The binder covers a surface of an IPT/TIG domain-containing protein from Desulfovibrionales that spans several strands, a helical stretch and the loops around them. Aliphatic and aromatic side chains make up much of this surface, with a pair of aspartates to one side.

Target sequence: MRPKIRTGYPVTIHGQAFTKVGIVCDASAYDTRSTVEVVYVDAAFKARRTIVAWRGDRFEWSEPSYPGVNVENDPDYELYVTTVKNGRY

Starting design, a 73-residue minibinder: SSLRELILRFAERLLRNAGGEGAAEIFRRAVEKASSLERLRKNYREIKRKLKKRGLTDEQIAHAFTIYILANQ

Predicted complex (target, then binder):
């Protein structure tokens, strides 16, 4: 069963990400293709964007070690989501 | 407060909620000392070591610093 995912949720990216974490910036294809667009930080501390599929393979993702719903409980969640969606990558 | 400052508070709260005021203070000091993202990158291993002593996971630490880096691009 694939996890519930929303914009702003952290995901663990398998492969080349320096920090091993991406933030979902576009989940519009999740229901139809099980893909999400994520922003992550490379080894030079530069933001990058990629599309990853649910399966945990190369450039794939998995749930992080903590629940993504915790970001939704923050009083500034909508500002955080806006920042993540509107960032230039 | 600027939009950037509000987003940094969001990242700080993520760490505080998981690792307490000690984790929040470590993050705040690291951000205050960083004159540039390159300085932060050079210091990241030591900052991560301190945060892990507070019970944070690599993923929680990476999440907070990714938020910071996005806000400073």
């Amino acid at each position: 069963m694939r996890p519930k995912i929303r914009t702003g949720y952290p995901v663990t990216i398998h492969g080349q990400a320096f920090t091993k974490v991406g933030i979902v910036c576009d989940a519009s294809a999740y229901d139809t293709r099980s893909t999400v667009e994520v922003v992550y930080v490379d080894a030079a501390f530069k933001a990058r964007r990629t599309i990853v599929a649910w399966r945990g393979d190369r450039f794939e993702w998995s749930e992080p070690s903590y629940p993504g719903v915790n970001v939704e409980n923050d009083p500034d969640y909508e500002l955080y989501v806006t920042t993540v969606k509107n960032g230039r990558y | 407060s600027s939009l950037r400052e509000l987003i940094l508070r969001f990242a700080e709260r993520l760490l505080r909620n998981a690792g307490g005021e000690g984790a929040a203070e470590i993050f705040r000091r690291a951000v205050e000392k960083a004159s540039s993202l390159e300085r932060l990158r050079k210091n990241y291993r030591e900052i991560k070591r301190k945060l892990k002593k507070r019970g944070l996971t690599d993923e929680q630490i990476a999440h907070a610093f990714t938020i910071y880096i996005l806000a400073n691009q």

The binder's first helix lies along the target's helical stretch, its third meets the target's Phe45, and its fourth crosses the strands. All structures and binding verdicts here come from prediction, with nothing measured. Each round edits the binder and compares the result with the working design, the best so far.

## Round 1: Leu14

Leu14, in the first helix, only grazes the target's Val71. What does Leu14 to Lys do?

It scores far below the starting design. The lysine just brushes the target's Tyr89, and the binder shifts, taking its Leu3, Leu6 and Ile7 off the target's Leu79. A charge here probably unsettles the seating of the helix.

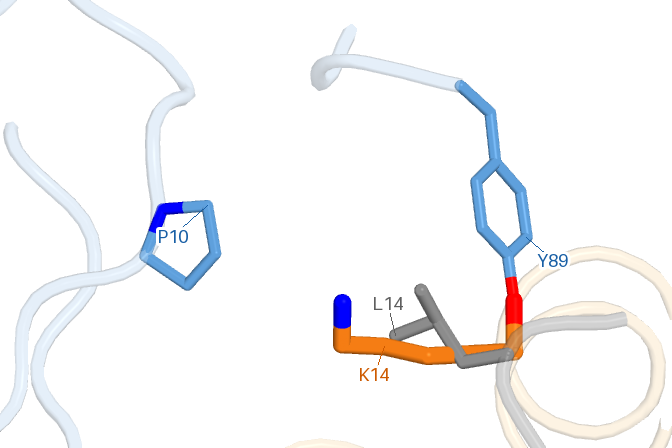
Leu14 to Lys near target Pro10 and Tyr89, with the old side chain gray and laid onto the new pose, the new one orange and target residues blue. In every panel, a dashed line is a polar contact in that particular model; the text goes by what most predictions agree on, which may be fewer bonds.

## Round 2: Arg13

Next door, Arg13 forms salt bridges with the target's Asp74 and Asp76. How does Arg13 to Gln fare?

It is predicted to diminish binding sharply. Glutamine finds no lasting partner, the binder moves, and the first helix again leaves the target's Leu79. The charge pairing likely helps hold that helix in place.

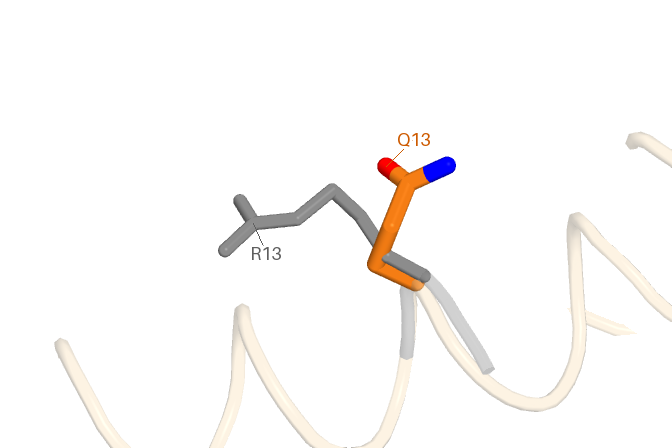
Arg13 to Gln, with the old binder laid onto the new pose and no target residue near enough to draw.

## Round 3: Tyr44

Tyr44, in the third helix, rests against the target's Phe45. What follows from Tyr44 to Lys?

The variant scores far below the working design. Lysine still reaches Phe45, but a flexible, charged chain is presumably a poor substitute for a broad aromatic face.

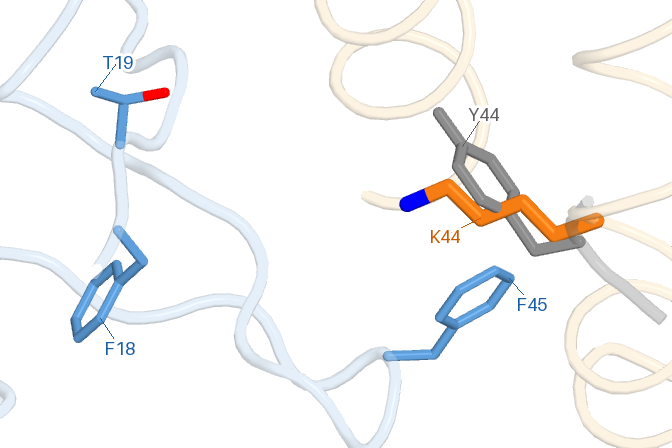
Tyr44 to Lys beside target Phe18, Thr19 and Phe45.

## Round 4: Ile69

Ile69, in the fourth helix, sits against the target's Val41 and Phe45. How does this spot take Ile69 to Phe?

Predicted binding drops steeply, and the binder has no reliable placement. Both side chains are hydrophobic, so the likely trouble is the size and shape of the ring.

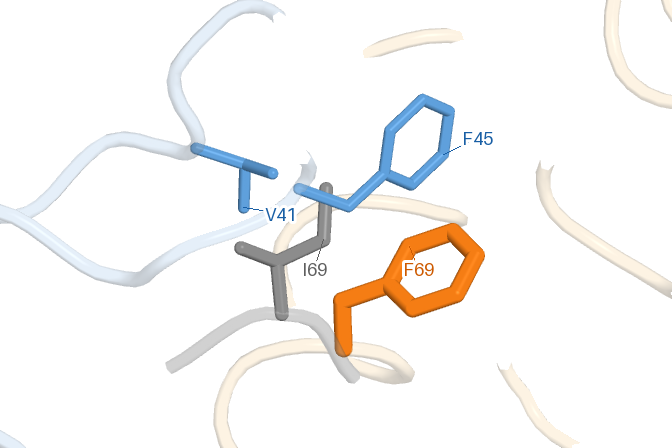
Ile69 to Phe beside target Val41 and Phe45.

## Round 5: Arg13

Arg13 still pairs with the target's Asp74 and Asp76. What about Arg13 to Asn?

This scores below the working design. Asparagine holds no steady contact, and the binder shifts, loosening from the target's Val21, Ile23 and Leu79. Both neutral amides forfeit the salt bridges, the probable cause, though the contacts do not explain why asparagine costs less.

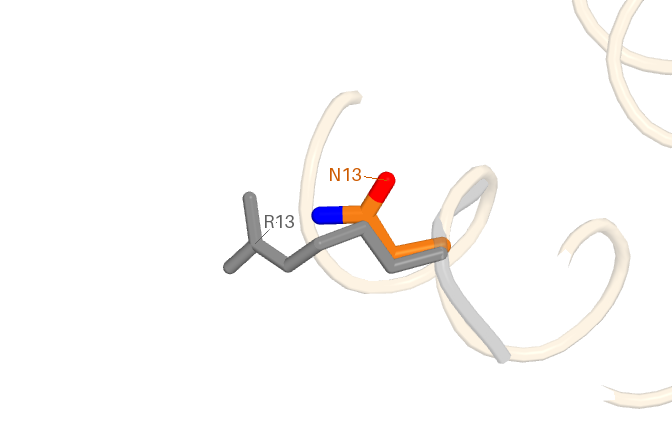
Arg13 to Asn, with the old binder laid onto the new pose and no target residue within drawing range.

## Round 6: Glu59

Early in the fourth helix, Glu59 touches the target's Thr12, Val21 and Ser65, hydrogen bonding to the serine. What comes of Glu59 to Leu?

It is predicted to boost binding and joins the working design. Leucine lies against the target's Val21 and Ser62. A hydrophobic neighbour for the valine, in place of a partly covered charge, seems worth more than the lost hydrogen bond.

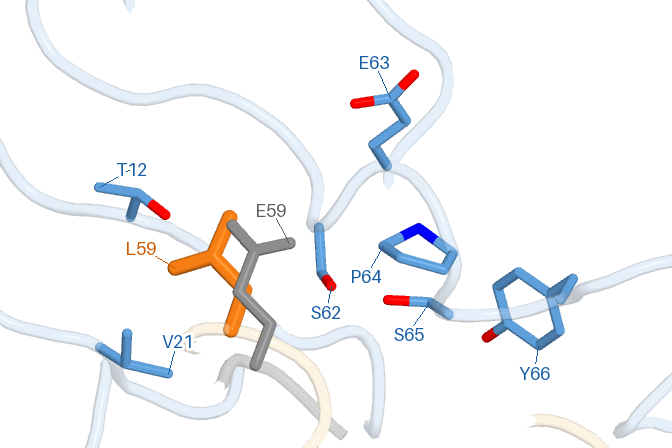
Glu59 to Leu among target Thr12, Val21, Ser62 and Ser65.

## Round 7: Ala62

One turn along, Ala62 also touches the target's Val21. How does Ala62 to Leu compare?

It scores below the working design. Leucine meets the same valine and gains no other partner, and the contacts leave the decline unexplained.

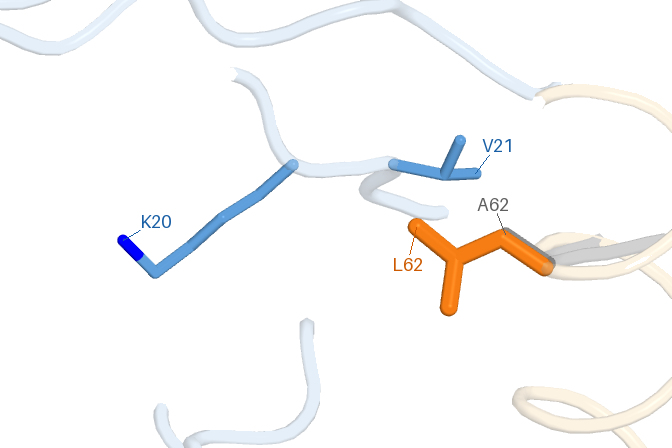
Ala62 to Leu beside target Lys20 and Val21.

## Round 8: Leu6

Leu6, in the first helix, leans on the target's Leu79. What is the effect of Leu6 to Arg?

The two score about level, so leucine stays. Arginine keeps the Leu79 contact and adds a salt bridge to the target's Asp76. That aspartate already pairs with the binder's Arg13, so a second partner may add little.

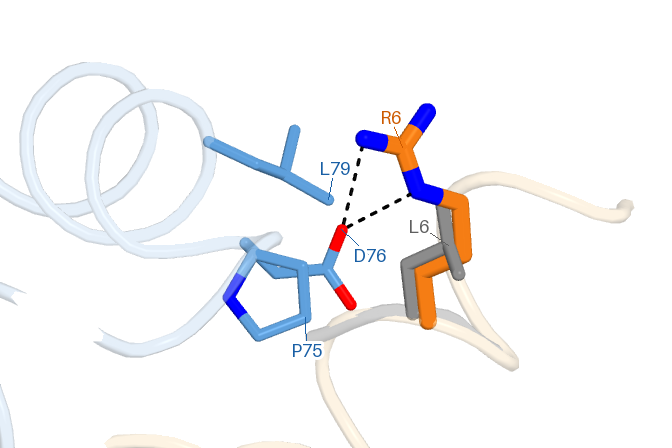
Leu6 to Arg near target Pro75, Asp76 and Leu79.

## Round 9: Ile67

Ile67, midway along the fourth helix, presses against the target's Tyr80. Where does Ile67 to Tyr lead?

It is predicted to diminish binding greatly. The tyrosine touches the target's Ile23 and Tyr80 and hydrogen bonds to the backbone of its Gly8. However, the binder's Ile7, Phe10 and His63 each lose a contact, suggesting that the ring disturbs the surrounding fit.

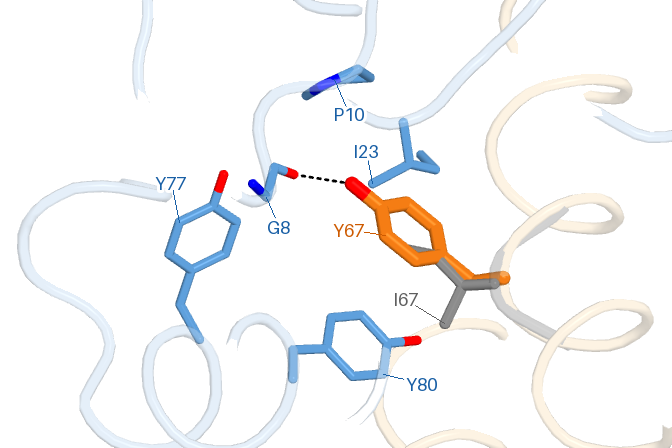
Ile67 to Tyr among target Gly8, Ile23 and Tyr80.

## Round 10: Ala18

Ala18, late in the first helix, makes only glancing contact with the target's Pro67. What happens with Ala18 to Gln?

The variant scores below the working design. Glutamine skims the target's Tyr66, and the binder's Gln60 gains a backbone hydrogen bond with that tyrosine. Nothing in these contacts accounts for the drop.

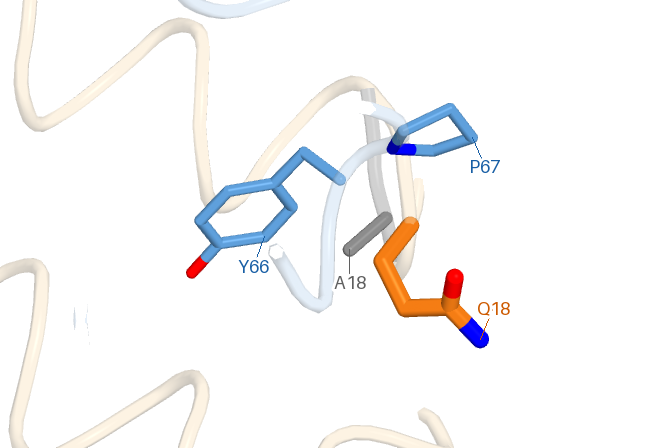
Ala18 to Gln near target Tyr66 and Pro67.

## Round 11: His63

His63, in the fourth helix, nestles against the target's Pro10 and Ile23 and hydrogen bonds to its Tyr80. What does His63 to Phe bring?

Predicted binding falls heavily, with no dependable bound arrangement. Phenylalanine is slightly larger and lacks the ring nitrogens, so this site probably needs a compact ring that can hydrogen bond.

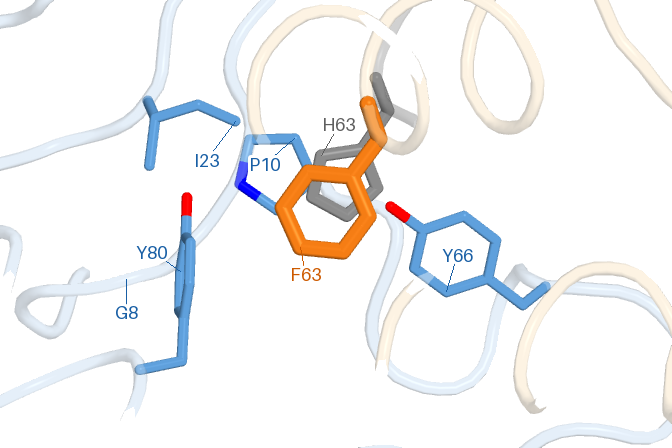
His63 to Phe among target Pro10, Ile23, Tyr66 and Tyr80.

## Round 12: Ile67 and Ile69

Ile67 contacts the target's Tyr80, and Ile69 its Val41 and Phe45. How do Ile67 to Glu and Ile69 to Phe behave together?

The pair scores far below the working design, and the placement becomes uncertain. Phe69 did as much alone, so the glutamate's share is unknown.

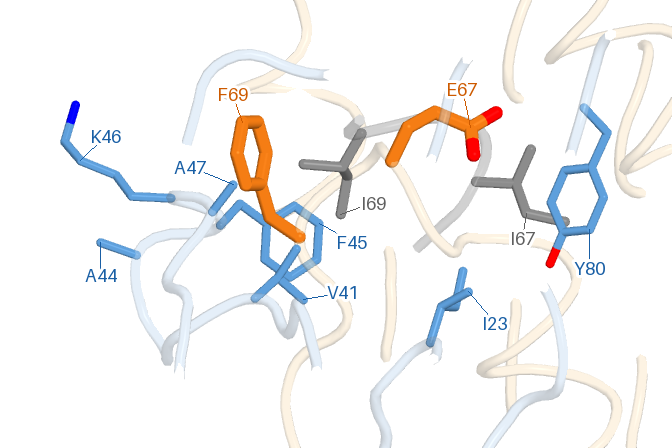
Ile67 to Glu and Ile69 to Phe, laid onto the earlier pose near target Val41, Phe45 and Tyr80.

## Round 13: Leu6 and Ile67

Leu6 lies on the target's Leu79, and Ile67 on its Tyr80. What results from Leu6 to His with Ile67 to Asn?

Together they are predicted to diminish binding severely, leaving no trustworthy pose. Both put polar groups into hydrophobic packing, a plausible cause, but their effects cannot be separated.

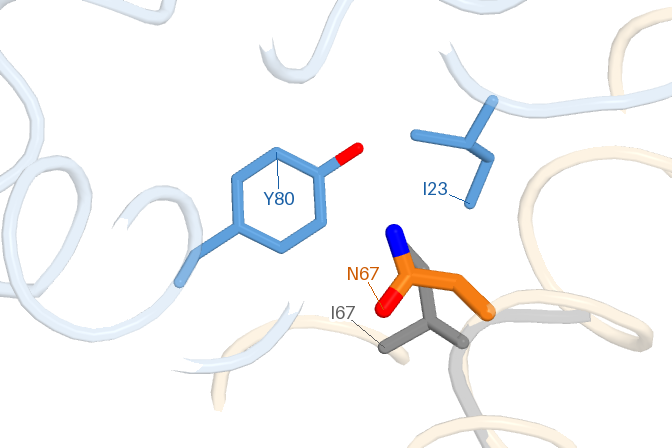
Ile67 to Asn, laid onto the earlier pose near target Ile23 and Tyr80.

## Round 14: Thr66 and Leu70

In the fourth helix, Thr66 meets the target's Ile23, and Leu70 its Val39 and Tyr89. What about Thr66 to Tyr with Leu70 to Tyr?

This variant scores far below the working design and cannot be placed with confidence. Two large rings a turn apart may keep the helix from lying against the strands, though either could be responsible.

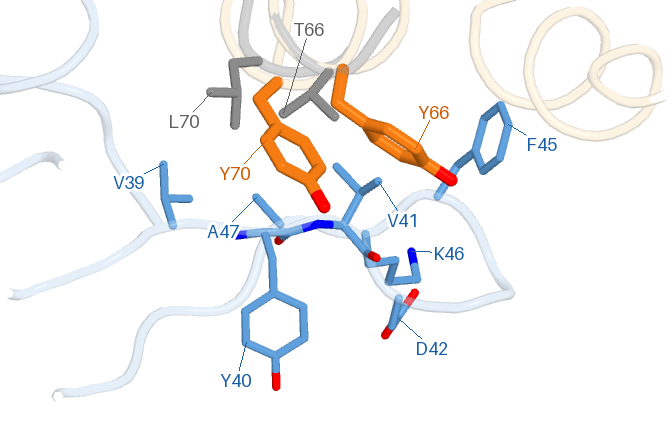
Thr66 to Tyr and Leu70 to Tyr, laid onto the earlier pose near target Val39, Val41 and Phe45.

## Round 15: Leu3 and Ala62

Leu3, early in the first helix, touches the target's Leu79, while Ala62 touches its Val21. How do Leu3 to Glu and Ala62 to Gln fare together?

They score above the working design, and both are kept. Glu3 retains the Leu79 contact, and the binder's Leu6 now also reaches the target's Asp76. Gln62 lies against Val21 and hydrogen bonds to its backbone, which leucine's side chain could not do. That bond may help, but neither edit is tested alone.

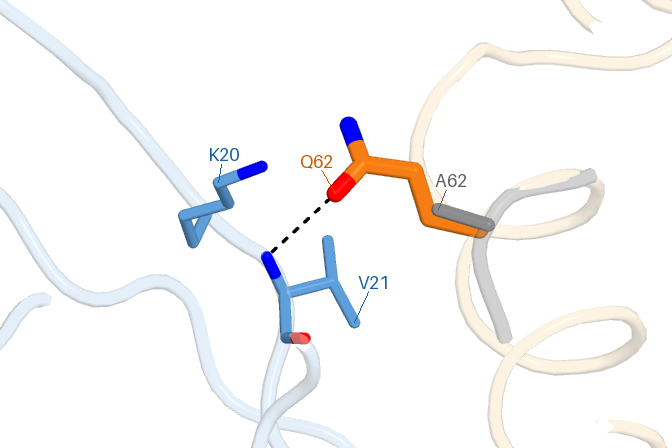
Ala62 to Gln beside target Lys20 and Val21.

## Round 16: Leu70

Leu70 sits against the target's Val39 and Tyr89. What does Leu70 to Ile change?

It is predicted to boost binding and is carried forward. Isoleucine keeps both partners, and the binder's Thr66 picks up the target's Val41. Branching closer to the backbone perhaps lets the helix settle more snugly.

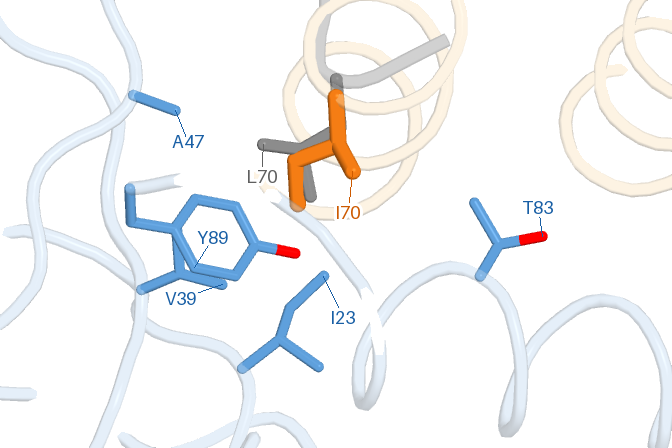
Leu70 to Ile among target Ile23, Val39 and Tyr89.

## Round 17: Ile67

Ile67 remains against the target's Tyr80. How does Ile67 to Met turn out?

It scores far below the working design. Methionine still touches Tyr80, and the binder's Ile7 gains the target's Thr83, but the binder's Leu14 loses the target's Val71. These modest changes hardly explain so large a fall, although every variant at position 67 is consistent with a need for isoleucine's compact, branched shape.

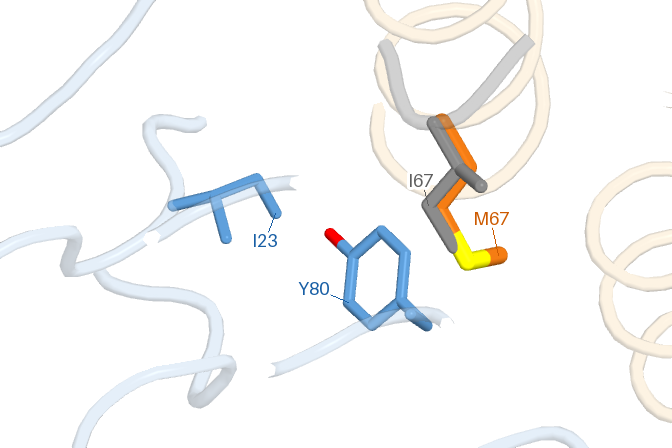
Ile67 to Met beside target Ile23 and Tyr80.

## Round 18: Leu14

In the working design, Leu14 now rests on the target's Tyr66 and Val71. What follows from Leu14 to Gln?

The edit is predicted to diminish binding. Glutamine trades that packing for a hydrogen bond to the target's Asp74, while the binder's Phe10 and Leu59 each lose a contact. As with lysine, a polar tip seems ill suited to this patch.

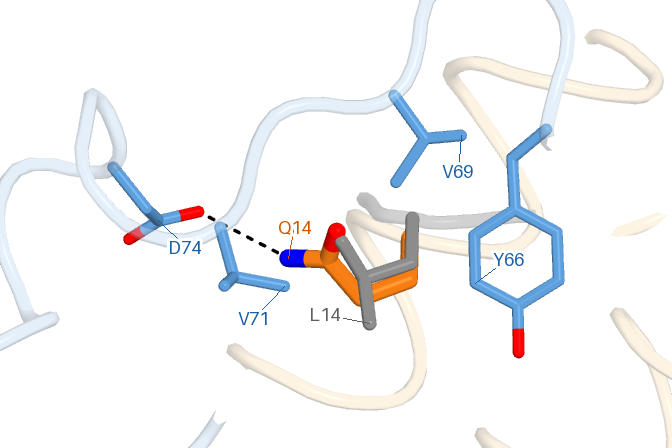
Leu14 to Gln among target Tyr66, Val71 and Asp74.

## Round 19: Leu14 and Leu40

Leu14 contacts the target's Tyr66 and Val71, and Leu40, in the third helix, its Phe45. What comes of Leu14 to Phe with Leu40 to Ala?

The combination scores far below the working design. The binder's Phe14 keeps Tyr66 but exchanges Val71 for Val69, Ala40 has no stable contact, and the binder's Ile7 leaves the target's Tyr80. Either a displaced first helix or the lost leucine packing on Phe45 could be the cause.

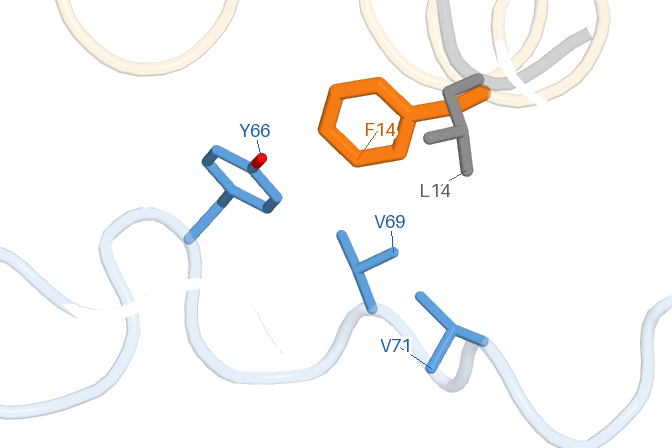
Leu14 to Phe among target Tyr66, Val69 and Val71.

## What this target wants

The best design comes from round 16 and carries Leu3 to Glu, Glu59 to Leu, Ala62 to Gln and Leu70 to Ile. It scores far above the start, and its interface is predicted with confidence.

Final sequence: SSERELILRFAERLLRNAGGEGAAEIFRRAVEKASSLERLRKNYREIKRKLKKRGLTDLQIQHAFTIYIIANQ

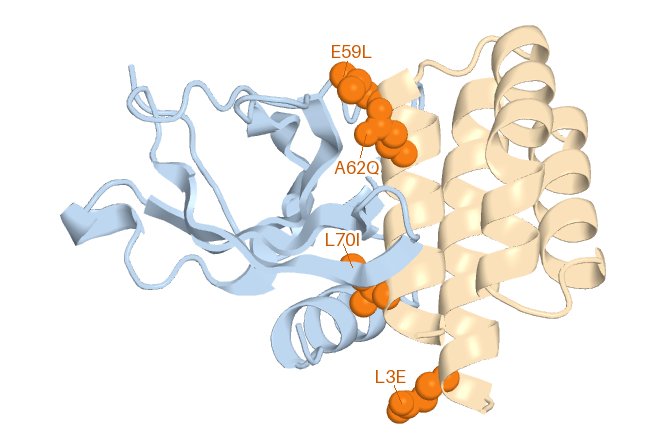
The whole final complex, with the target pale blue, the binder pale orange and side chains that differ from the start as orange spheres.

The predictions favor a closely fitted fourth helix: Leu59 on the target's Val21, His63 hydrogen bonding to its Tyr66 and Tyr80, and isoleucines at 67, 69 and 70 against its Tyr80, Val41 and Val39 respectively. Gln62, which reaches the target's backbone, is favored in company with Glu3.

In the first helix, they favor positive Arg13 facing the target's two aspartates and aliphatic Leu14 on its Tyr66 and Val71. The binder's Ile7 and Phe10 also pack here but are untested, while position 6 accepts leucine or arginine. In the third helix, aromatic Tyr44 is preferred over lysine against the target's Phe45, with the binder's Leu40 alongside.

The predictions argue against new aromatic rings along the fourth helix, neutral amides at 13, polar side chains at 14, leucine at 62, glutamine at 18 and any of the tested replacements for Ile67. An added hydrogen bond or salt bridge does not by itself improve modelled binding, particularly when nearby packing is lost.